Interviewer: The target is a CBS domain-containing protein from Bacteroidota.

Target sequence: MIARHLITEEILPLKTSNTGEEAISLMEELKVSHLPIVNGETLLGLISEQDIYDLNNLKQPLGNHKLSLKHPFVSEHQHLYDVLKLVSSLKLTLIPVLDDNEKYLGCISIQNLIRYMANSFALENPGGIIVLEMSENDYDLTEIAQIVQSNDAKVLSLFLGSHPESTRLEVAIKLNKTDIGAVLQTFDRYGYYVKASFGEEDDLESLKENYDSLINYLNI

Starting minibinder: SNDPPISFAMLMFLLQLAAELVRQAGADEDKIEEKRKEFEEIVDKYGGDMKDFLKQFFDVLVEKARQ

Predicted structure:
Amino acid sequence: MIARHLITEEILPLKTSNTGEEAISLMEELKVSHLPIVNGETLLGLISEQDIYDLNNLKQPLGNHKLSLKHPFVSEHQHLYDVLKLVSSLKLTLIPVLDDNEKYLGCISIQNLIRYMANSFALENPGGIIVLEMSENDYDLTEIAQIVQSNDAKVLSLFLGSHPESTRLEVAIKLNKTDIGAVLQTFDRYGYYVKASFGEEDDLESLKENYDSLINYLNI
Amino acid sequence: SNDPPISFAMLMFLLQLAAELVRQAGADEDKIEEKRKEFEEIVDKYGGDMKDFLKQFFDVLVEKARQ
Repeated sequence: MIARHLITEEILPLKTSNTGEEAISLMEELKVSHLPIVNGETLLGLISEQDIYDLNNLKQPLGNHKLSLKHPFVSEHQHLYDVLKLVSSLKLTLIPVLDDNEKYLGCISIQNLIRYMANSFALENPGGIIVLEMSENDYDLTEIAQIVQSNDAKVLSLFLGSHPESTRLEVAIKLNKTDIGAVLQTFDRYGYYVKASFGEEDDLESLKENYDSLINYLNI
Repeated sequence: SNDPPISFAMLMFLLQLAAELVRQAGADEDKIEEKRKEFEEIVDKYGGDMKDFLKQFFDVLVEKARQ
């Protein structure tokens, strides 16, 4: 999924002719704390609710104020992961989307992003979830898939990632079955480190009480 | 003052965990609140810079389950 397909058509950008009062009212209606300011097809910046409350006159047009706005954005071609990371790192409630010529195409709200996530990534299907941790050199998708399929399961989704401060790769796997014990045993036999898992016989209280390794892992 | 960044793999794990907890609770409001509190405890400790997103995600899943 790329950013262009996540654009929310229901969010109209602010113009420099809009007042601070109009901006606050729109933010309340849309349940966001940020809005883009656009002139024609040019993104001028992203104004926050706090930026507006710092103005000395909310009844004047935004263009009448000296605003030093950041203008974070994503390319229309950027993947969902990049959008999530940028939104989270900047604590945004929405993010502008630009084309290759830096023309404003629209924005993605956090609410629409959440709605998309809730309807995709095999989240609606029951199934066990596993996170493996390994060095990048040890990553072998073929072997991971073989381990899963040799236990009469299938991979519904697979996501890769690492912390910015680490060279260790993490592999998040969703299976088509909730009974994952055999898959976990086979991963262990092959020497994989299971960083986290959740399956049919698990609940959070049981995991906290019976699987100290998961709790220790989550307590880093 | 900023929470540490969460890896994408752990983010996906927590999103999927939320979905499984809501499925386990079904339409039972007492179970939903029990699972919400449990999920929020995990998110407060391990959600990193995505804590608010993860809590909002859980709420959206609950609303879908009520419909």

Every structure and outcome here is predicted, and none is measured.

Does the binder mutant S7F/Q24L/Y46N compromise predicted binding relative to the start?

Designer: Yes, severely, so the start remains the running best. There, binder S7 hydrogen-bonds to target E170, Q24 rests against target F198, and Y46 against target L218. The mutant cannot be placed reliably on the target, so there are no new contacts to show which substitution does the harm.

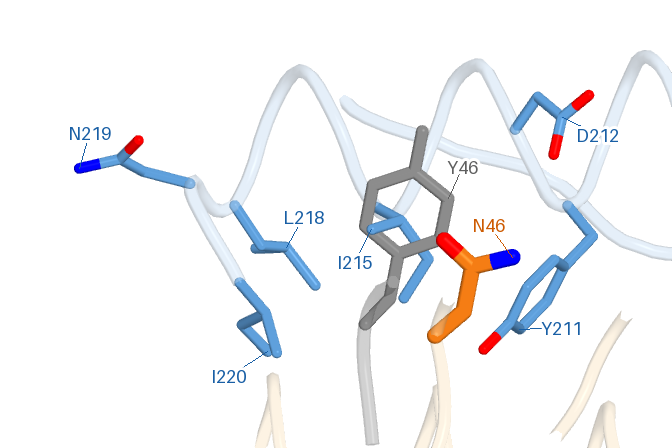
Binder Y46N near target Y211, D212, I215 and L218, with the old side chain gray, the new one orange and target residues blue. These views use one predicted model apiece and draw its polar contacts as dashes; the description keeps to bonds found in a majority of the models.

Interviewer: With Q16M/M50F, is the binder expected to hold the target more firmly?

Designer: Yes, more firmly, and this becomes the running best. In the first helix, binder M16 keeps glutamine's contacts with target L123, I129 and K174 and adds F159. In the third, binder F50 keeps target L84 and S88 and adds Y81 and K85. Fuller hydrophobic packing plausibly helps, though neither substitution can take the credit alone.

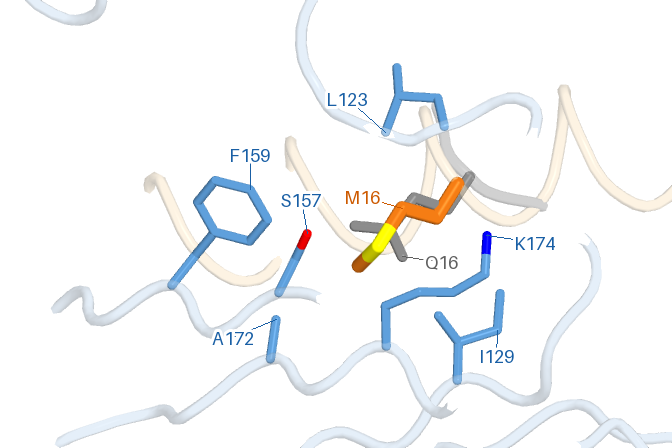
Binder Q16M among target L123, I129, F159 and K174.

Interviewer: Does E20Y/Y46D represent an improvement in modelled binding?

Designer: No, it is neither better nor worse, and is not kept. Binder Y20, in the first helix, still meets target F198 but gives up glutamate's salt bridge to target K174 and hydrogen bond to the G127 backbone. In the second helix, binder D46 trades contacts around target D212 for one with L218. The contacts don't explain why these losses are tolerated.

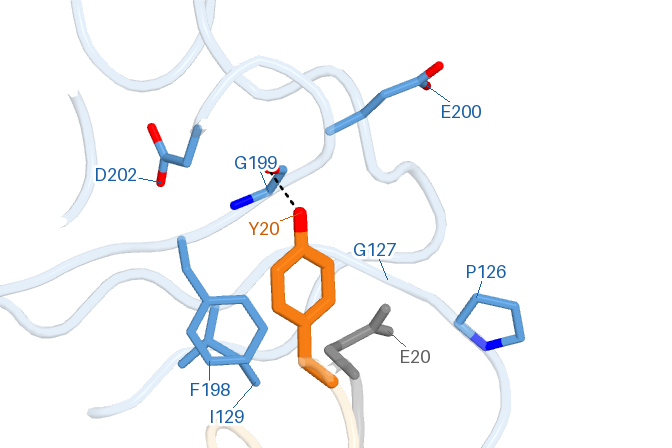
Binder E20Y beside target P126, G127 and F198.

Interviewer: Is the binder predicted to be worse after F13R/M16H?

Designer: Yes, far worse, so both are dropped. Binder F13 lies against target I129 and V131, whereas arginine leaves them to bond with the backbone of target Y217 and L218. Binder H16 gains hydrogen bonds to target G127 and K174 but loses L123 and F159, and the pose shifts. Polar side chains seem poorly suited to this hydrophobic face of the target's sheet.

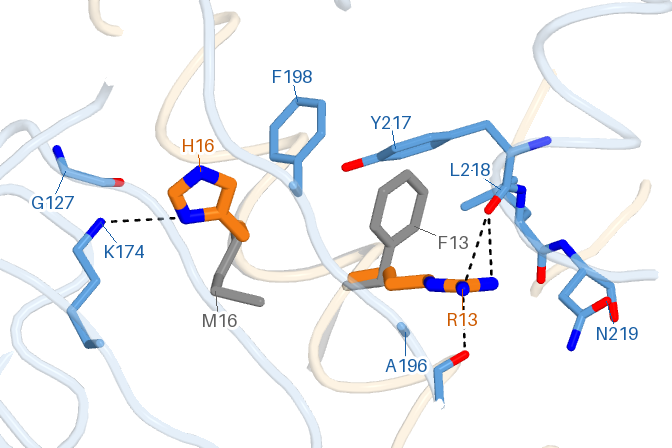
Binder F13R/M16H near target G127, K174, A196 and L218, with the old binder laid onto the new pose.

Interviewer: Does M12Y/A19V/Q24F compromise predicted binding?

Designer: No, it matches the running best, which stays. Along the first helix, binder Y12 keeps target F159 but loses F121, while binder position 19 switches from target L123 to F121. Binder F24 lacks glutamine's contact with target F198. Gains and losses may simply cancel.

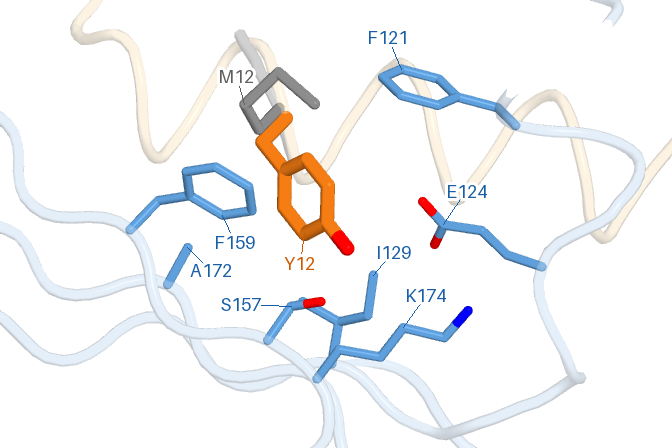
Binder M12Y near target F121, I129 and F159.

Interviewer: Would L11F/D49N give a firmer modelled grip?

Designer: Yes, a firmer one, and both carry forward. Binder L11, in the first helix, only grazes target Y81 and L84, while phenylalanine settles against both and reaches M117. Binder loop residue 49 stays at the margin, near target S88. Filling hydrophobic space is the likelier explanation, although the substitutions are not tested separately.

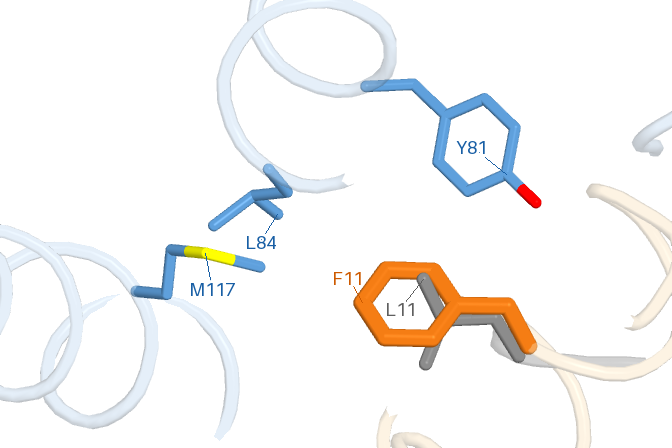
Binder L11F with target Y81, L84 and M117.

Interviewer: Is L21F/F53V/V60Q an improvement in computed binding?

Designer: No, a regression, and it is discarded. In the third helix, binder F53 spans target L84, I114 and M117, but valine reaches only I114. Binder Q60 loses valine's contact with target A118, and binder F21 meets the same target residues as leucine, F198 and L204. Thinner packing along the third helix is a reasonable suspect.

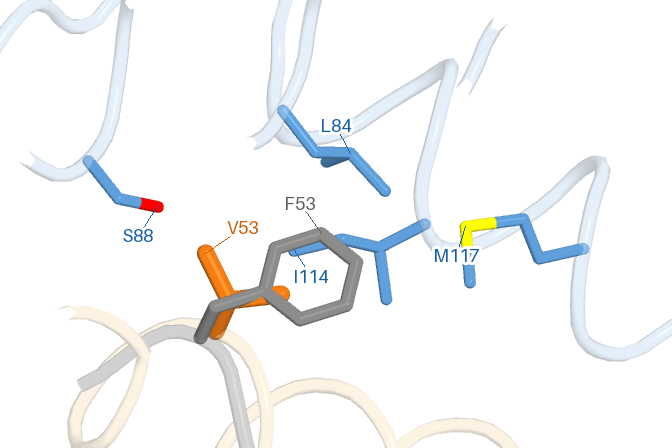
Binder F53V near target L84, I114 and M117.

Interviewer: After I6S/F39E, is predicted binding worse than for the running best?

Designer: Yes, worse, so neither stays. Binder loop residue I6 makes a backbone hydrogen bond to target Y81, which disappears with serine, perhaps because the loop loosens. Binder F39, in the second helix, only brushes target L204, and glutamate finds no lasting partner. It might instead disturb the binder's own packing.

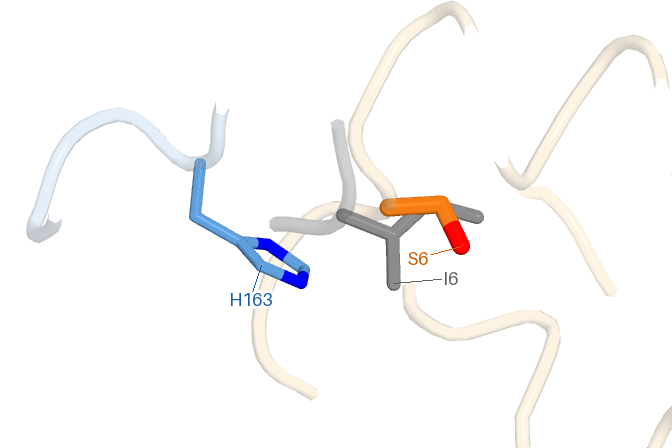
Binder I6S near target H163.

Interviewer: Given I6P/F13Y/R23K, is the binder expected to hold on more firmly?

Designer: Yes, and this mutant becomes the running best. Binder P6 keeps the backbone bond to target Y81, and Y13 keeps target I129, V131 and A196. Binder K23 retains arginine's bond to the target E124 backbone and loses that to F121, but is no longer close to the like-charged target K174. A stiffer loop or reduced repulsion could each contribute.

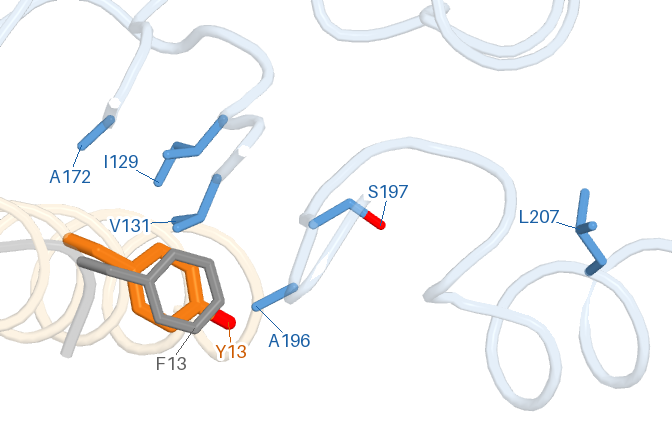
Binder F13Y with target I129, V131 and A196.

Interviewer: Does S1E/P6G/K64I compromise modelled binding?

Designer: Yes, it does, and it is set aside. At the end of the third helix, binder I64 still touches target A118 and N119 but cannot make lysine's hydrogen bond to N119. Binder G6 keeps the backbone bond to target Y81, yet neighbouring contacts fall away, suggesting a floppier loop. Binder position 1 loses only a glancing contact with target K91.

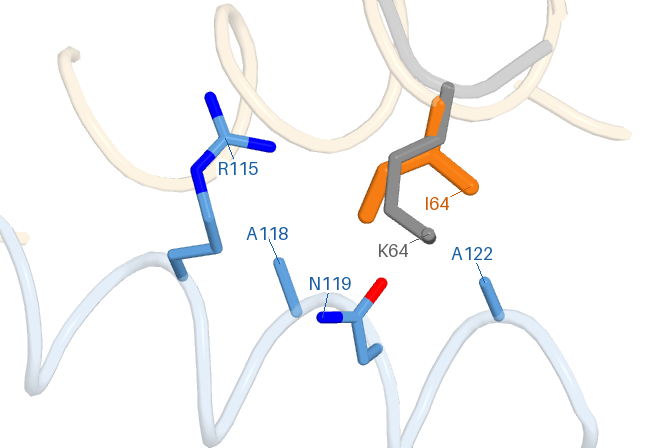
Binder K64I beside target A118, N119 and A122.

Interviewer: Would F11I/E20K tighten the predicted hold?

Designer: No, it loosens it greatly, and the running best stands. Binder I11 keeps target Y81 but loses L84 and M117. Binder K20 still bonds to the target G127 backbone, but the salt bridge with target K174 is gone. Both lost packing and a positive charge in that lysine's neighbourhood may be responsible.

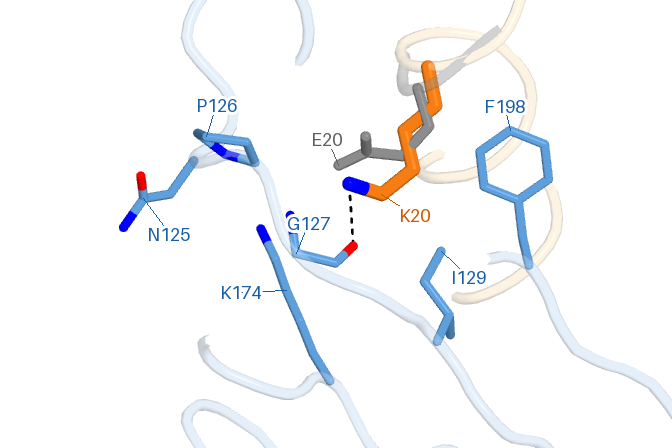
Binder E20K near target G127, I129, K174 and F198.

Interviewer: Does M10N/K31Q improve computed binding?

Designer: No, it is a regression and is not kept. Binder M10, in the first helix, lies along target K195, while asparagine meets target Y211 in a shifted pose. Binder S7 also loses its hydrogen bond to target E170. Binder position 31 has no stable target contact either way, so suspicion falls mainly on M10N.

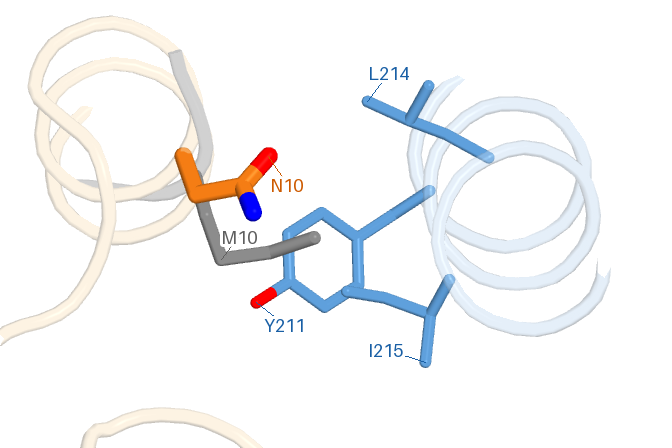
Binder M10N near target Y211, L214 and I215, with the old binder laid onto the new pose.

Interviewer: Is E34P/F50L predicted to make a worse binder?

Designer: No, about the same, and the running best is unchanged. Binder L50 keeps target Y81 and L84 while giving up K85 and S88, which suggests that the hydrophobic contacts matter most here. Binder position 34, in the second helix, stays off the interface.

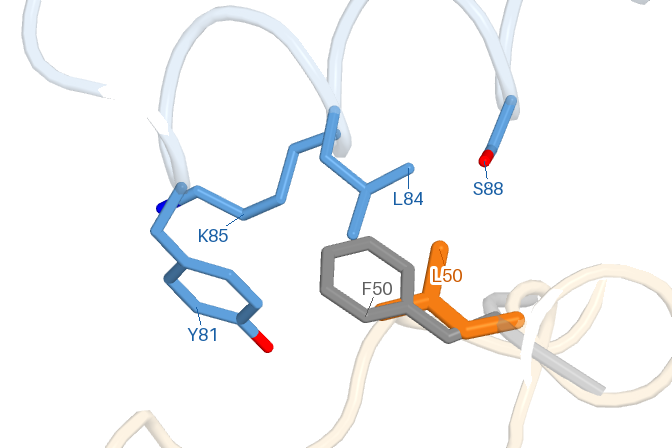
Binder F50L with target Y81, L84, K85 and S88.

Interviewer: Does N49T/F50Y compromise expected binding?

Designer: Yes, so it is dropped. Binder Y50 keeps target L84, K85 and S88 but loses Y81, as does the backbone of binder F8. Binder T49, like asparagine, only skims target S88. The added hydroxyl at position 50 may fit poorly, though the loop substitution could also matter.

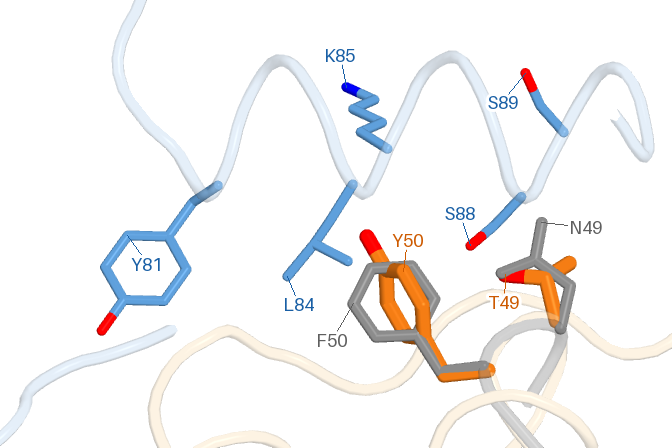
Binder N49T/F50Y near target Y81, L84, K85 and S88.

Interviewer: With E20R/K23V, would the modelled grip be firmer?

Designer: No, less firm, and neither carries forward. Binder R20 stays against target P126 and F198 but loses the bond to G127, and now places a like charge near target K174. Binder V23 exchanges a hydrogen bond to the target E124 backbone for contact with L123. Repulsion is a plausible cause, since the earlier mutant with uncharged Y20 tolerates losing the salt bridge.

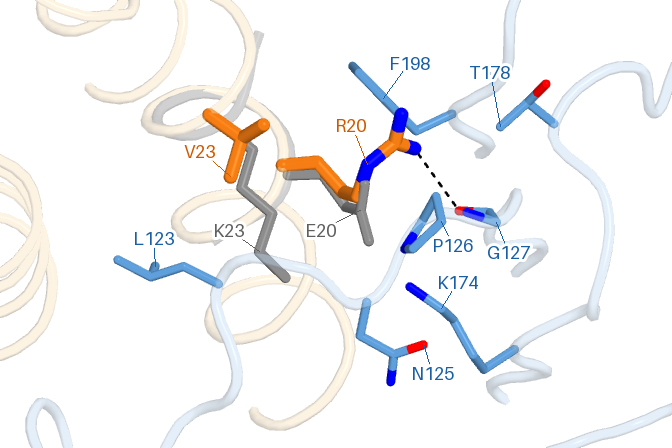
Binder E20R/K23V near target L123, P126, K174 and F198.

Interviewer: Does L17M/N49H represent a predicted improvement?

Designer: No, a regression, so the running best stays. Binder M17 touches target F198 just as leucine does, and H49 moves into closer contact with target S89. However, binder F11 and L15 both lose target M117. That may be the cost, but the contacts don't reveal which substitution causes it.

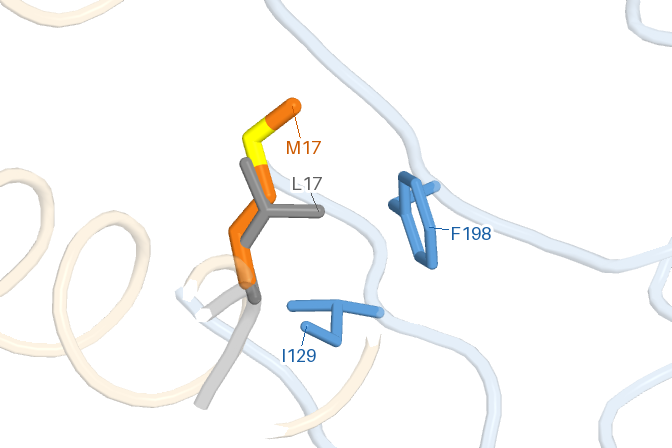
Binder L17M beside target I129 and F198.

Interviewer: Is computed binding worse after K23R/F50M?

Designer: No, about the same, and the mutant is not adopted. Both substitutions restore starting residues. Binder R23 touches target P126 instead of bonding to the E124 backbone, and binder M50 keeps target Y81, L84 and K85 but loses S88. This hints that the earlier gains owe more to the substitutions accompanying M50F and R23K.

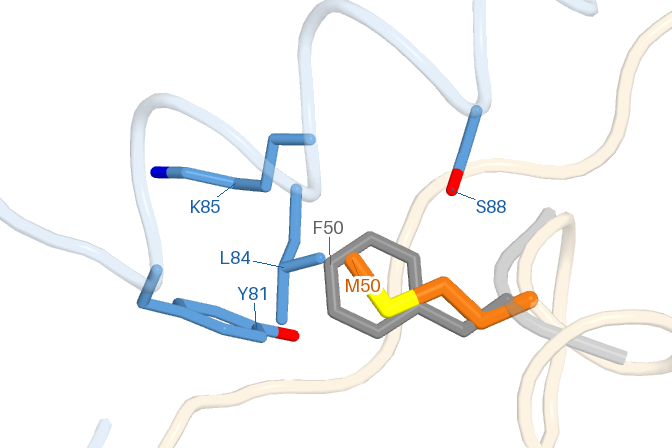
Binder F50M with target Y81, L84, K85 and S88.

Interviewer: Does L15F/E20R/K23M compromise predicted binding?

Designer: Yes, severely, and it is discarded. Binder R20 again lacks glutamate's bonds to target G127 and K174, while binder M23 loses the bond to target E124. Binder F15 keeps target M117 but swaps F121 for L123, and third-helix contacts with target A118, F121 and A122 fall away. The bulkier ring may disturb packing on top of the charge reversal.

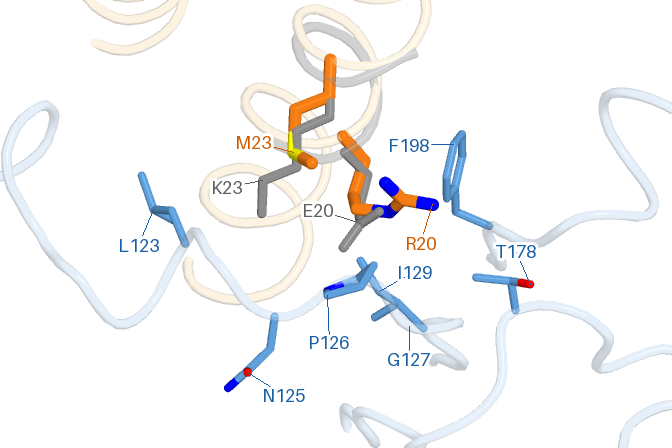
Binder E20R/K23M near target L123, P126, G127 and F198.

Interviewer: Which design comes out best overall?

Designer: The one carrying I6P/L11F/F13Y/Q16M/R23K/D49N/M50F. It is predicted to bind far better than the start, and its interface is modelled with confidence.

Final sequence: SNDPPPSFAMFMYLLMLAAELVKQAGADEDKIEEKRKEFEEIVDKYGGNFKDFLKQFFDVLVEKARQ

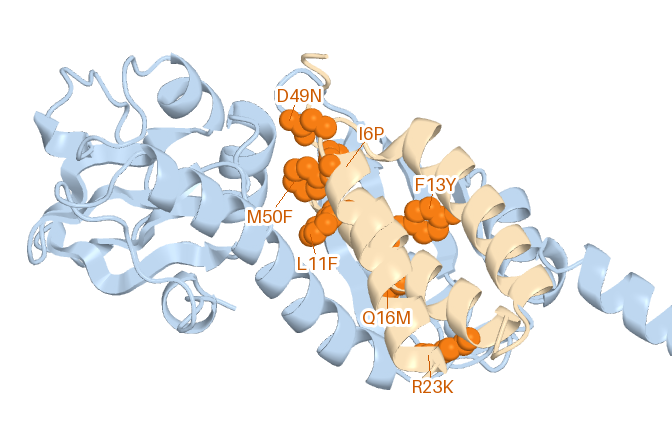
The whole final complex, with the target pale blue, the binder pale orange and side chains that differ from the start as orange spheres.

Interviewer: What does this target want from a binder?

Designer: The predictions favor broad hydrophobic coverage by the binder's first and third helices. On the target's sheet, that means an aromatic residue at binder position 13 against target I129 and V131, and methionine at 16 reaching target F159. On the target's helices, it means phenylalanines at binder positions 11 and 53 against target L84 and M117, supported by binder F57 and V60 around target I114. Binder position 50 appears to accept phenylalanine, leucine or methionine.

Around the edges, they favor glutamate at binder position 20 facing target K174, lysine or arginine at 23, and hydrogen bonds from binder S7 to target E170 and binder K64 to target N119. Proline appears to suit binder position 6, and methionine position 10.

They argue against positive charge at binder position 20, smaller side chains at 11 and 53, arginine at 13 combined with histidine at 16, and glycine or serine at 6. Because every mutant combines substitutions, each of these preferences remains an inference.